Engineer: The site on this VWFA domain-containing protein from Bacillota mixes exposed hydrophobic side chains with acidic loops. How does a binder cover the greasy parts while accommodating the charges?

Target: MSKTVNIVVDASGSMAEDDKNAVVKYLLNGICNVMGTPGFDDVEFALYQWGQESKKIDNLEKAKIEFAGRSPLSGLEELKQIIDENQTMIFVSDGNFNSGDKAHIKKMSVNIIPIFVGIDANRTILQDIATEKVVYSVTDFMQAVYECV

Starting binder, a 93-residue minibinder: DDDDDDDDDDDDDGKKKKKKLKKLKKRFLGVEKRANGTKLMVERTKRFAERKAKKMPEKEAEEFKQKFYQYADDYKDFVKEKKEEVEAELKKA

This is the structural model for those sequences.
Amino acid sequence: MSKTVNIVVDASGSMAEDDKNAVVKYLLNGICNVMGTPGFDDVEFALYQWGQESKKIDNLEKAKIEFAGRSPLSGLEELKQIIDENQTMIFVSDGNFNSGDKAHIKKMSVNIIPIFVGIDANRTILQDIATEKVVYSVTDFMQAVYECV
Amino acid sequence: DDDDDDDDDDDDDGKKKKKKLKKLKKRFLGVEKRANGTKLMVERTKRFAERKAKKMPEKEAEEFKQKFYQYADDYKDFVKEKKEEVEAELKKA
């Protein structure tokens, strides 16, 4: 059975600070390097942004994510309409979102694997949404990606 | 009542300059932390790749390892480049 892993990137304005956006681009390139390797032949990666526009990003390899404003609750509802909650979700964020959003994020997937970005990341809020209560750093992305399989 | 307003233009330029410097110092702390962790990140990535490659046929194992060695080297170059950018901006401030 083929498997889809959904990558959701918090596209809020805080994610454009402190080179977080460049780190996200580097992370996405690393995930592209995993595609097609042994163990991932039957795995697809789908990319979405949660932000002022909440939508699927069609080209992971050349993804351009505009980081601005706040990532609204309505954006989570929009993404929930197009994301299969039975697929694993990699959630990339600095955790700078409202605590009230946690319950909504948790409903987006039966398996949520957060990757935090930034020295000022709120790791606690990200741990609260993590299915296994583990939050990965960008430098540990290999472990996070292999948890998806 | 209005006697403090006459200083706002000079204070506004100083406040704007002060905010820019504060953001730049925060950015520097972030890039410094990344730089201090780069050696460990490179080692972890290479170790992970080598461990996984042992479960692969030799030709696939080598291609897999080289992808992740390059990823680790690219990260090192990325962090170096960003550190140089921030240091140059701090000298201008």

Analyst: It lays two helices across the site, and every mutation is in the binder. The structures and binding effects, however plausible, are computed rather than measured.

Engineer: Lys82, on the second helix, grazes target Asp19 and Ala22. Evaluate the effect of Lys82Asp on affinity.

Analyst: Predicted affinity decreases, and no reliable pose emerges. The new carboxylate probably repels target Asp19.

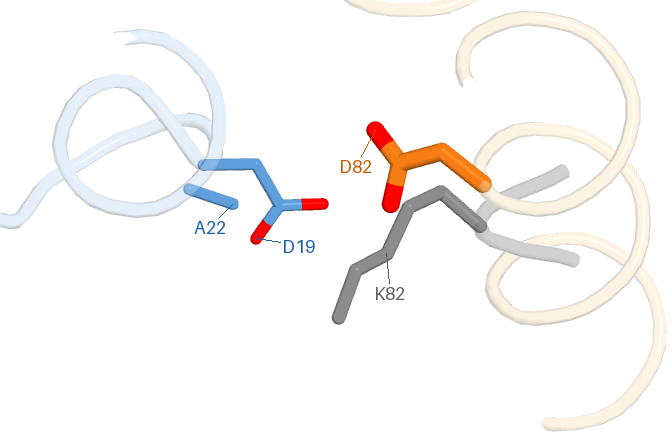
Lys82Asp near target Asp19 and Ala22, with the old side chain gray, the new one orange and target residues blue. Here and below, any dashes link polar atoms that lie close in one sampled model; the text goes by what most predictions agree on, which may be fewer bonds.

Engineer: On the first helix, Lys26 forms salt bridges with target Glu17, Asp18 and Asp120, while Arg34 meets target Val23 and the Asp18 backbone. On the second, Asp74 brushes target Tyr26. Tighter or looser after Lys26Arg/Arg34Tyr/Asp74Gly?

Analyst: Tighter, by prediction, so this becomes the baseline. Arg26 keeps the bridges to target Asp18 and Asp120, Tyr34 hydrogen-bonds to the target's Gly118 backbone, and Gly74 remains marginal. No single mutation can claim the credit.

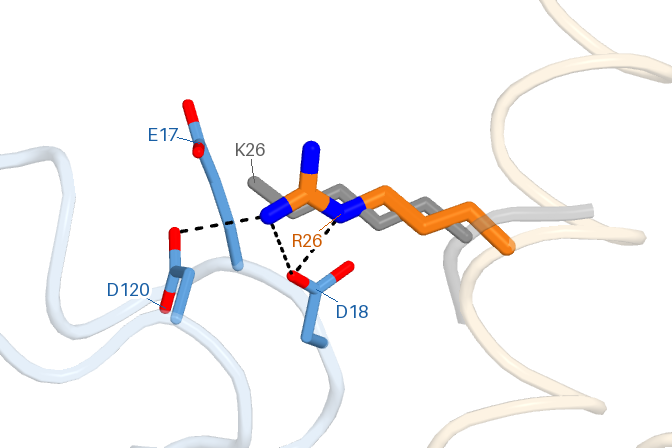
Lys26Arg with target Glu17, Asp18 and Asp120.

Engineer: Tyr71 lies against target Tyr26, Gly30, Thr139, Phe141 and Met142, and hydrogen-bonds to the Val138 backbone. Phe78 covers target Ala22, Val23 and Tyr26. Should I expect Tyr71Trp/Phe78Val to boost binding?

Analyst: No, expect a steep decline. Trp71 retains most of the packing but loses the bond to target Val138, and Val78 reaches only target Tyr26. Either loss could matter.

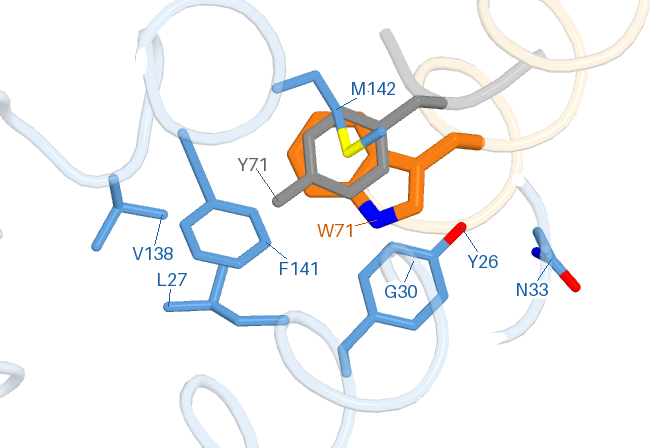
Tyr71Trp among target Tyr26, Gly30, Val138, Phe141 and Met142.

Engineer: Back to the baseline's Tyr71, in that same niche. Up, down or flat after Tyr71Ile?

Analyst: Down, in the model. Ile71 still touches target Phe141 and Met142, but no longer packs against Tyr26 or Gly30, or bonds to Val138. Tyrosine's reach and hydroxyl both seem useful.

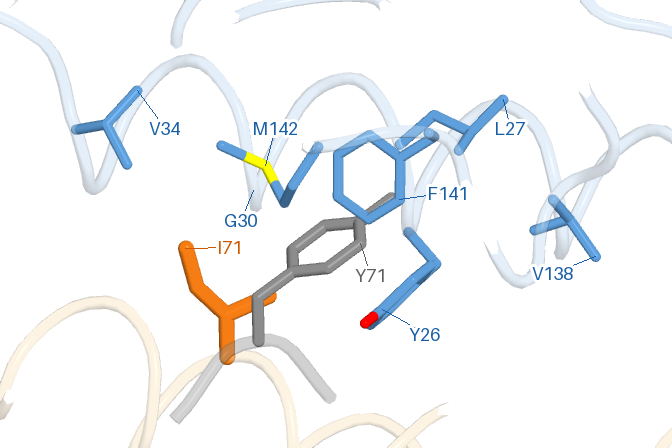
Tyr71Ile with target Tyr26, Gly30, Val138, Phe141 and Met142.

Engineer: Glu60, early in the second helix, rests on target Pro38. Would Glu60Asp lose grip?

Analyst: No, its predicted grip tightens, and it is carried forward. Asp60 still meets target Pro38, now joined by binder Met56. The shorter side chain may let the adjoining binder loop settle closer.

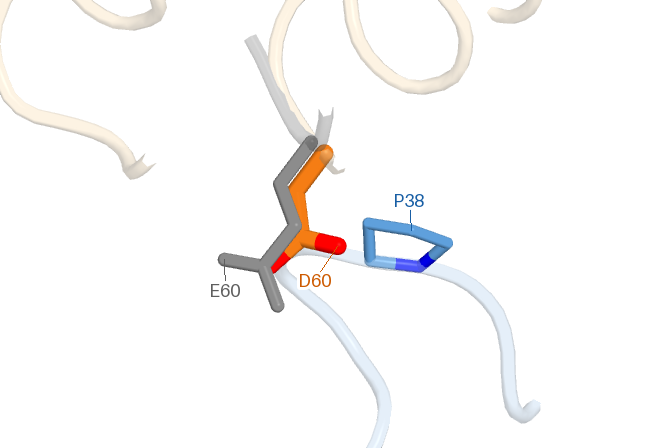
Glu60Asp beside target Pro38.

Engineer: Arg44 pairs with target Asp140, Glu63 touches target Pro38, and Phe78 covers target Ala22, Val23 and Tyr26. Evaluate Arg44Ala/Glu63His/Phe78Asn.

Analyst: Computed affinity falls sharply, with no trustworthy placement. Removing a salt bridge and a hydrophobic cover together could explain it, but their shares are unknown.

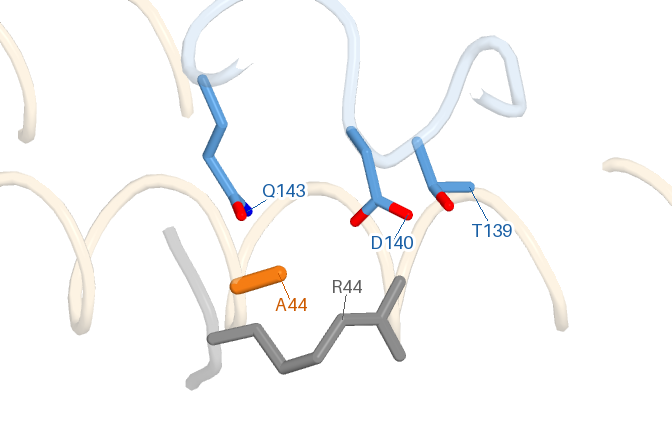
Arg44Ala, laid onto the earlier design's pose, with target Thr139, Asp140 and Gln143.

Engineer: Tyr75 packs against target Tyr26 and hydrogen-bonds to it through the binder backbone. Tighter or looser after Tyr75Asp?

Analyst: Much looser, the prediction says, and the pose becomes uncertain. Aspartate probably gives up the ring packing and puts a charge where shedding water is costly.

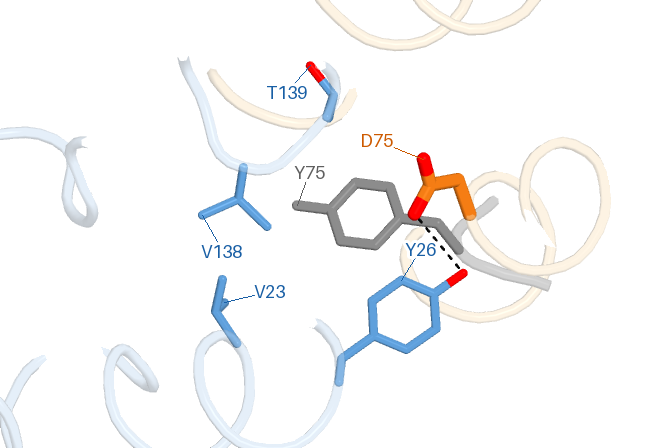
Tyr75Asp with target Val23, Tyr26, Val138 and Thr139.

Engineer: Lys52 lies on target Tyr146 and pairs with Glu147. Phe68 nestles against target Phe40, Met142 and Tyr146. Should I expect a boost from Lys52Thr/Phe68Asn?

Analyst: No, expect a large drop. Thr52 makes no lasting contact, and Asn68 offers only a hydrogen bond to target Tyr146. That seems poor compensation for the lost packing and charge pairing.

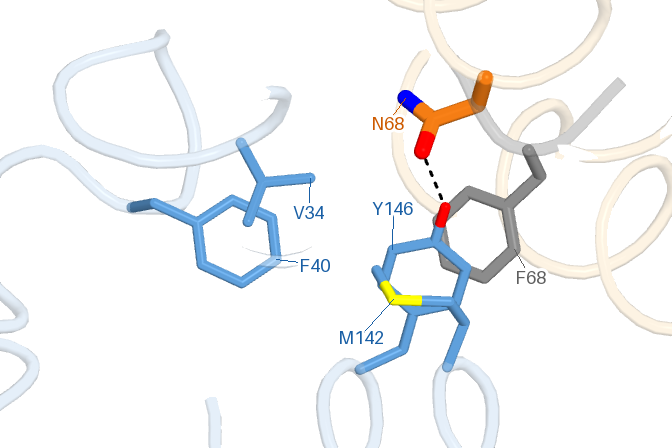
Lys52Thr/Phe68Asn, showing position 68 with target Val34, Phe40, Met142 and Tyr146.

Engineer: Met41 touches target Thr139, Lys52 meets target Tyr146 and Glu147, and Tyr75 meets target Tyr26. Up, down or flat after Met41Lys/Lys52Glu/Tyr75Asp?

Analyst: Far down, as modelled, without a dependable pose. Tyr75Asp does that alone, so this says little about the others, although Glu52 might repel target Glu147.

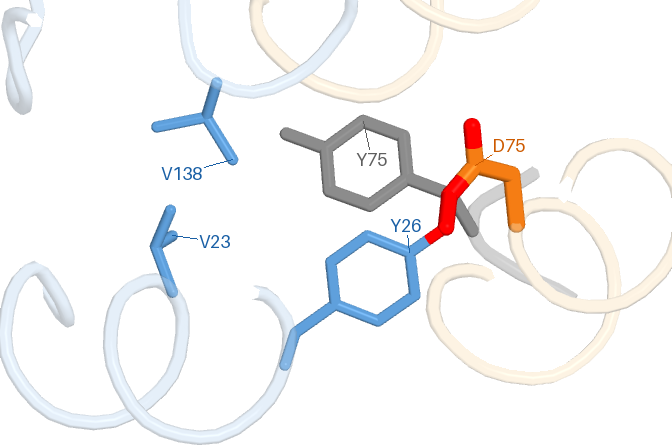
Tyr75Asp within the triple mutant, with target Val23, Tyr26 and Val138.

Engineer: Lys52 has those same partners, and Val86 skims target Asp19. Would Lys52His/Val86Arg lose grip?

Analyst: Yes, its grip is predicted to loosen. His52 keeps target Tyr146 but loses the bridge to Glu147, while Arg86 gains one to target Asp19. Salt bridges are apparently not interchangeable here.

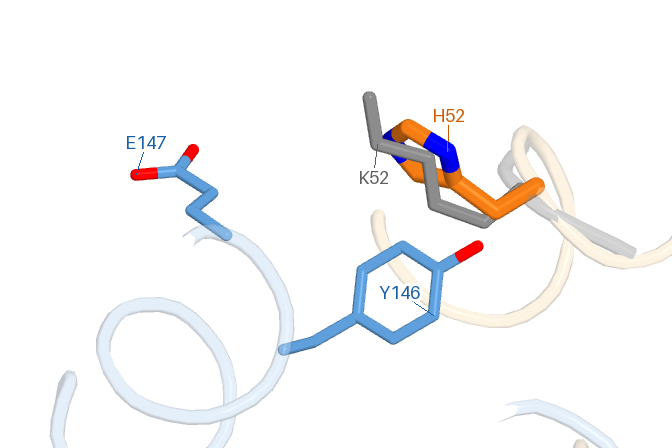
Lys52His with target Tyr146 and Glu147.

Engineer: The binder's Gly30, in the first helix, hardly reaches target Ile119. Evaluate Gly30Ala.

Analyst: Predicted affinity increases, making this the baseline. Ala30 packs against target Asp18 and Ile119, and binder Tyr34 shifts its hydrogen bond from the target's Gly118 backbone to that of Asp18. The methyl likely fills a gap and steadies the helix.

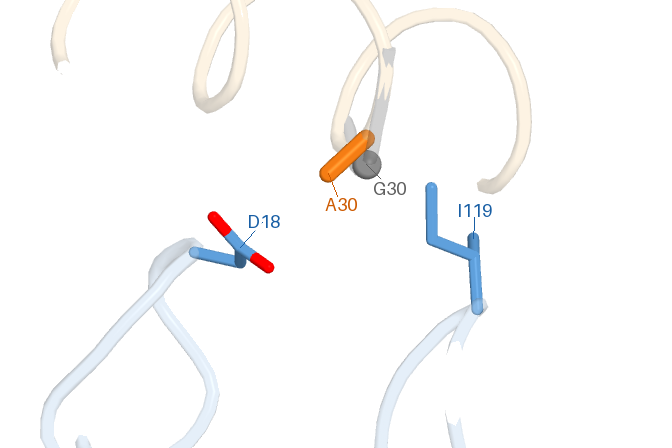
Gly30Ala with target Asp18 and Ile119.

Engineer: Ala35 and Glu84, one on each helix, have no persistent target contact. Tighter or looser after Ala35Leu/Glu84Ala?

Analyst: Tighter, as computed, and both are kept. Neither new residue engages the target, so the contacts don't explain the gain.

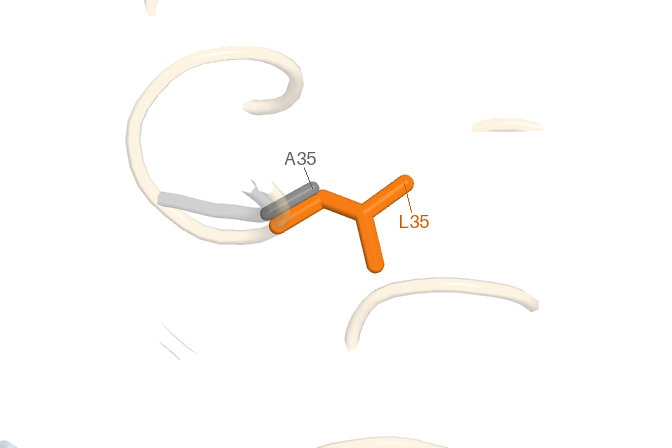
Ala35Leu, with no target residue close enough to draw.

Engineer: Phe48, on the first helix, packs against target Gln143 and Tyr146. Should I expect Phe48Trp to boost binding?

Analyst: No, expect a severe decline. Trp48 keeps both partners, but binder Phe64 loses target Gly39 and Phe40. The larger ring may disturb the neighboring fit.

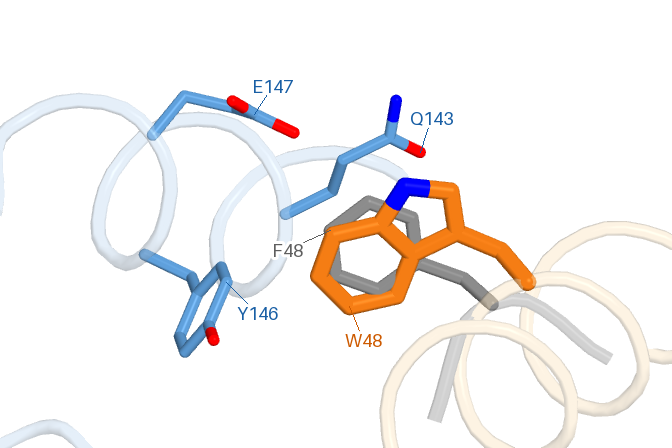
Phe48Trp with target Gln143, Tyr146 and Glu147.

Engineer: Thr45 hydrogen-bonds to target Gln143. Up, down or flat after Thr45Ser?

Analyst: Down, by prediction. Ser45 has a hydroxyl too, yet holds no steady contact. Threonine's methyl probably helps orient the bond.

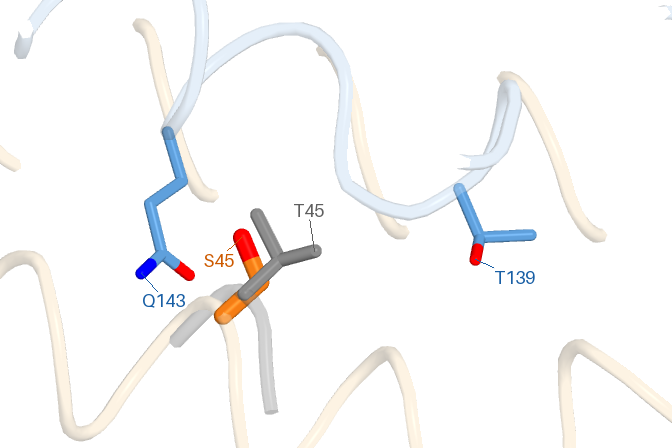
Thr45Ser with target Thr139 and Gln143.

Engineer: Val31 grazes target Asp19, and Phe48 sits on target Gln143 and Tyr146. Would Val31Ile/Phe48Trp lose grip?

Analyst: Yes, its modelled grip loosens greatly. Ile31 stays peripheral and Trp48 keeps its partners, while binder Arg26, Arg27 and Tyr34 lose contacts with target Asp18. Phe48Trp alone could account for the decline.

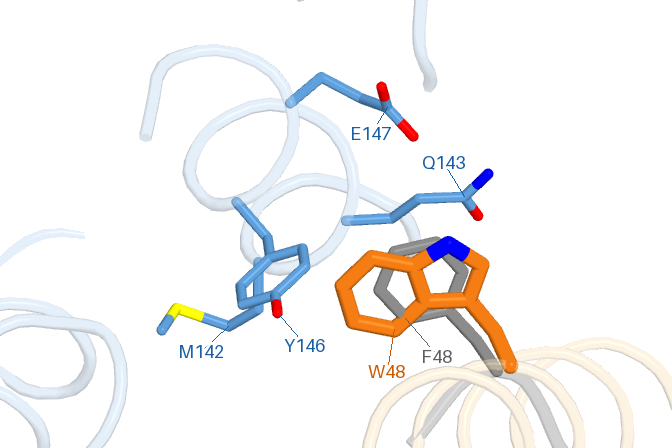
Phe48Trp within the double mutant, with target Met142, Gln143, Tyr146 and Glu147.

Engineer: Lys67 hydrogen-bonds to the target's Asn33 backbone and lies along Val34 and Thr37. Lys82 now packs on target Asp19, and Phe48 is as before. Evaluate Phe48Trp/Lys67Gln/Lys82Asp.

Analyst: Predicted affinity decreases steeply. Trp48 retains its contacts, Gln67 keeps only target Thr37, and Asp82 puts like charge beside target Asp19. Phe48Trp and Lys82Asp each score poorly alone, so the cost of Lys67Gln is unclear.

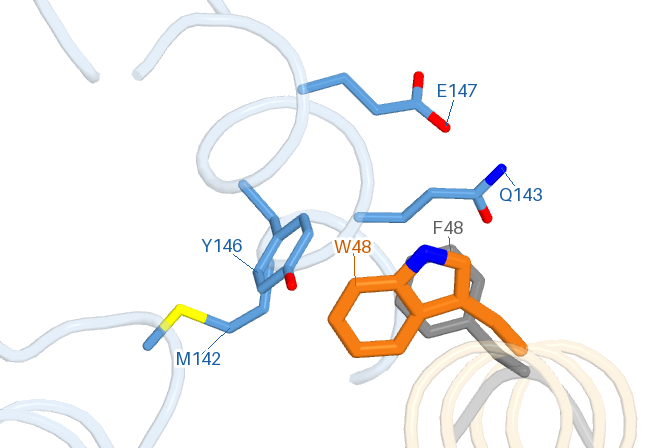
Phe48Trp within the triple mutant, with target Met142, Gln143, Tyr146 and Glu147.

Engineer: Lys33 leans on target Ile119. Tighter or looser after Lys33Val?

Analyst: Neither, really, in the prediction, so the baseline stands. Val33 also packs on target Ile119, as does binder Leu29 now. Nonpolar contact seems sufficient there.

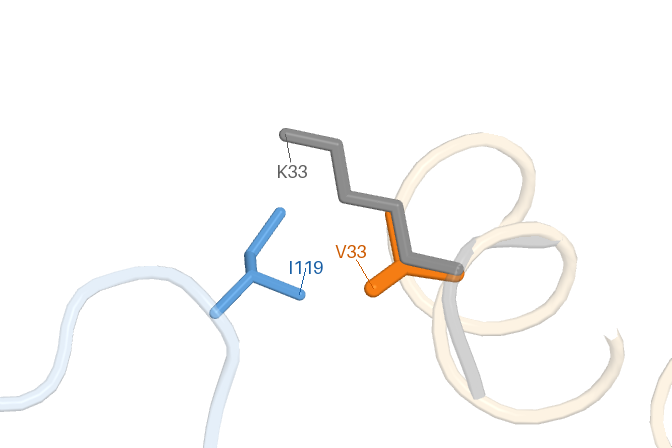
Lys33Val beside target Ile119.

Engineer: Which design comes out best overall?

Analyst: The one carrying Lys26Arg/Gly30Ala/Arg34Tyr/Ala35Leu/Glu60Asp/Asp74Gly/Glu84Ala. It is predicted to bind far better than the start, with a confidently modelled interface.

Final binder: DDDDDDDDDDDDDGKKKKKKLKKLKRRFLAVEKYLNGTKLMVERTKRFAERKAKKMPEKDAEEFKQKFYQYADGYKDFVKEKKAEVEAELKKA

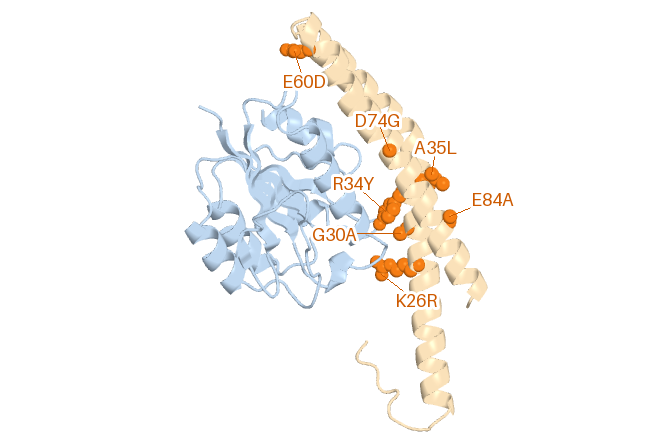
The final complex, target pale blue and binder pale orange, with side chains that differ from the start as orange spheres.

Engineer: So what does this target want from a binder?

Analyst: The predictions favor an aromatic core: binder Tyr71 and Tyr75 around target Tyr26, and Phe48 against target Gln143 and Tyr146. Binder Phe68, on target Phe40 and Met142, and Phe78, on target Ala22 and Val23, also look important, though they change only alongside other mutations.

Around that core, they favor positive side chains facing acids: binder Arg26 at target Asp18 and Asp120, Arg27 and Lys82 at Asp19, Arg44 at Asp140, and Lys52 at Glu147. Only Lys82 among these is changed alone. Small details count too, with alanine preferred at binder position 30, threonine at 45 and aspartate at 60, while 33 accepts lysine or valine.

They argue against aspartate at binder positions 75 and 82, tryptophan at 48, and trading the core's rings for smaller side chains.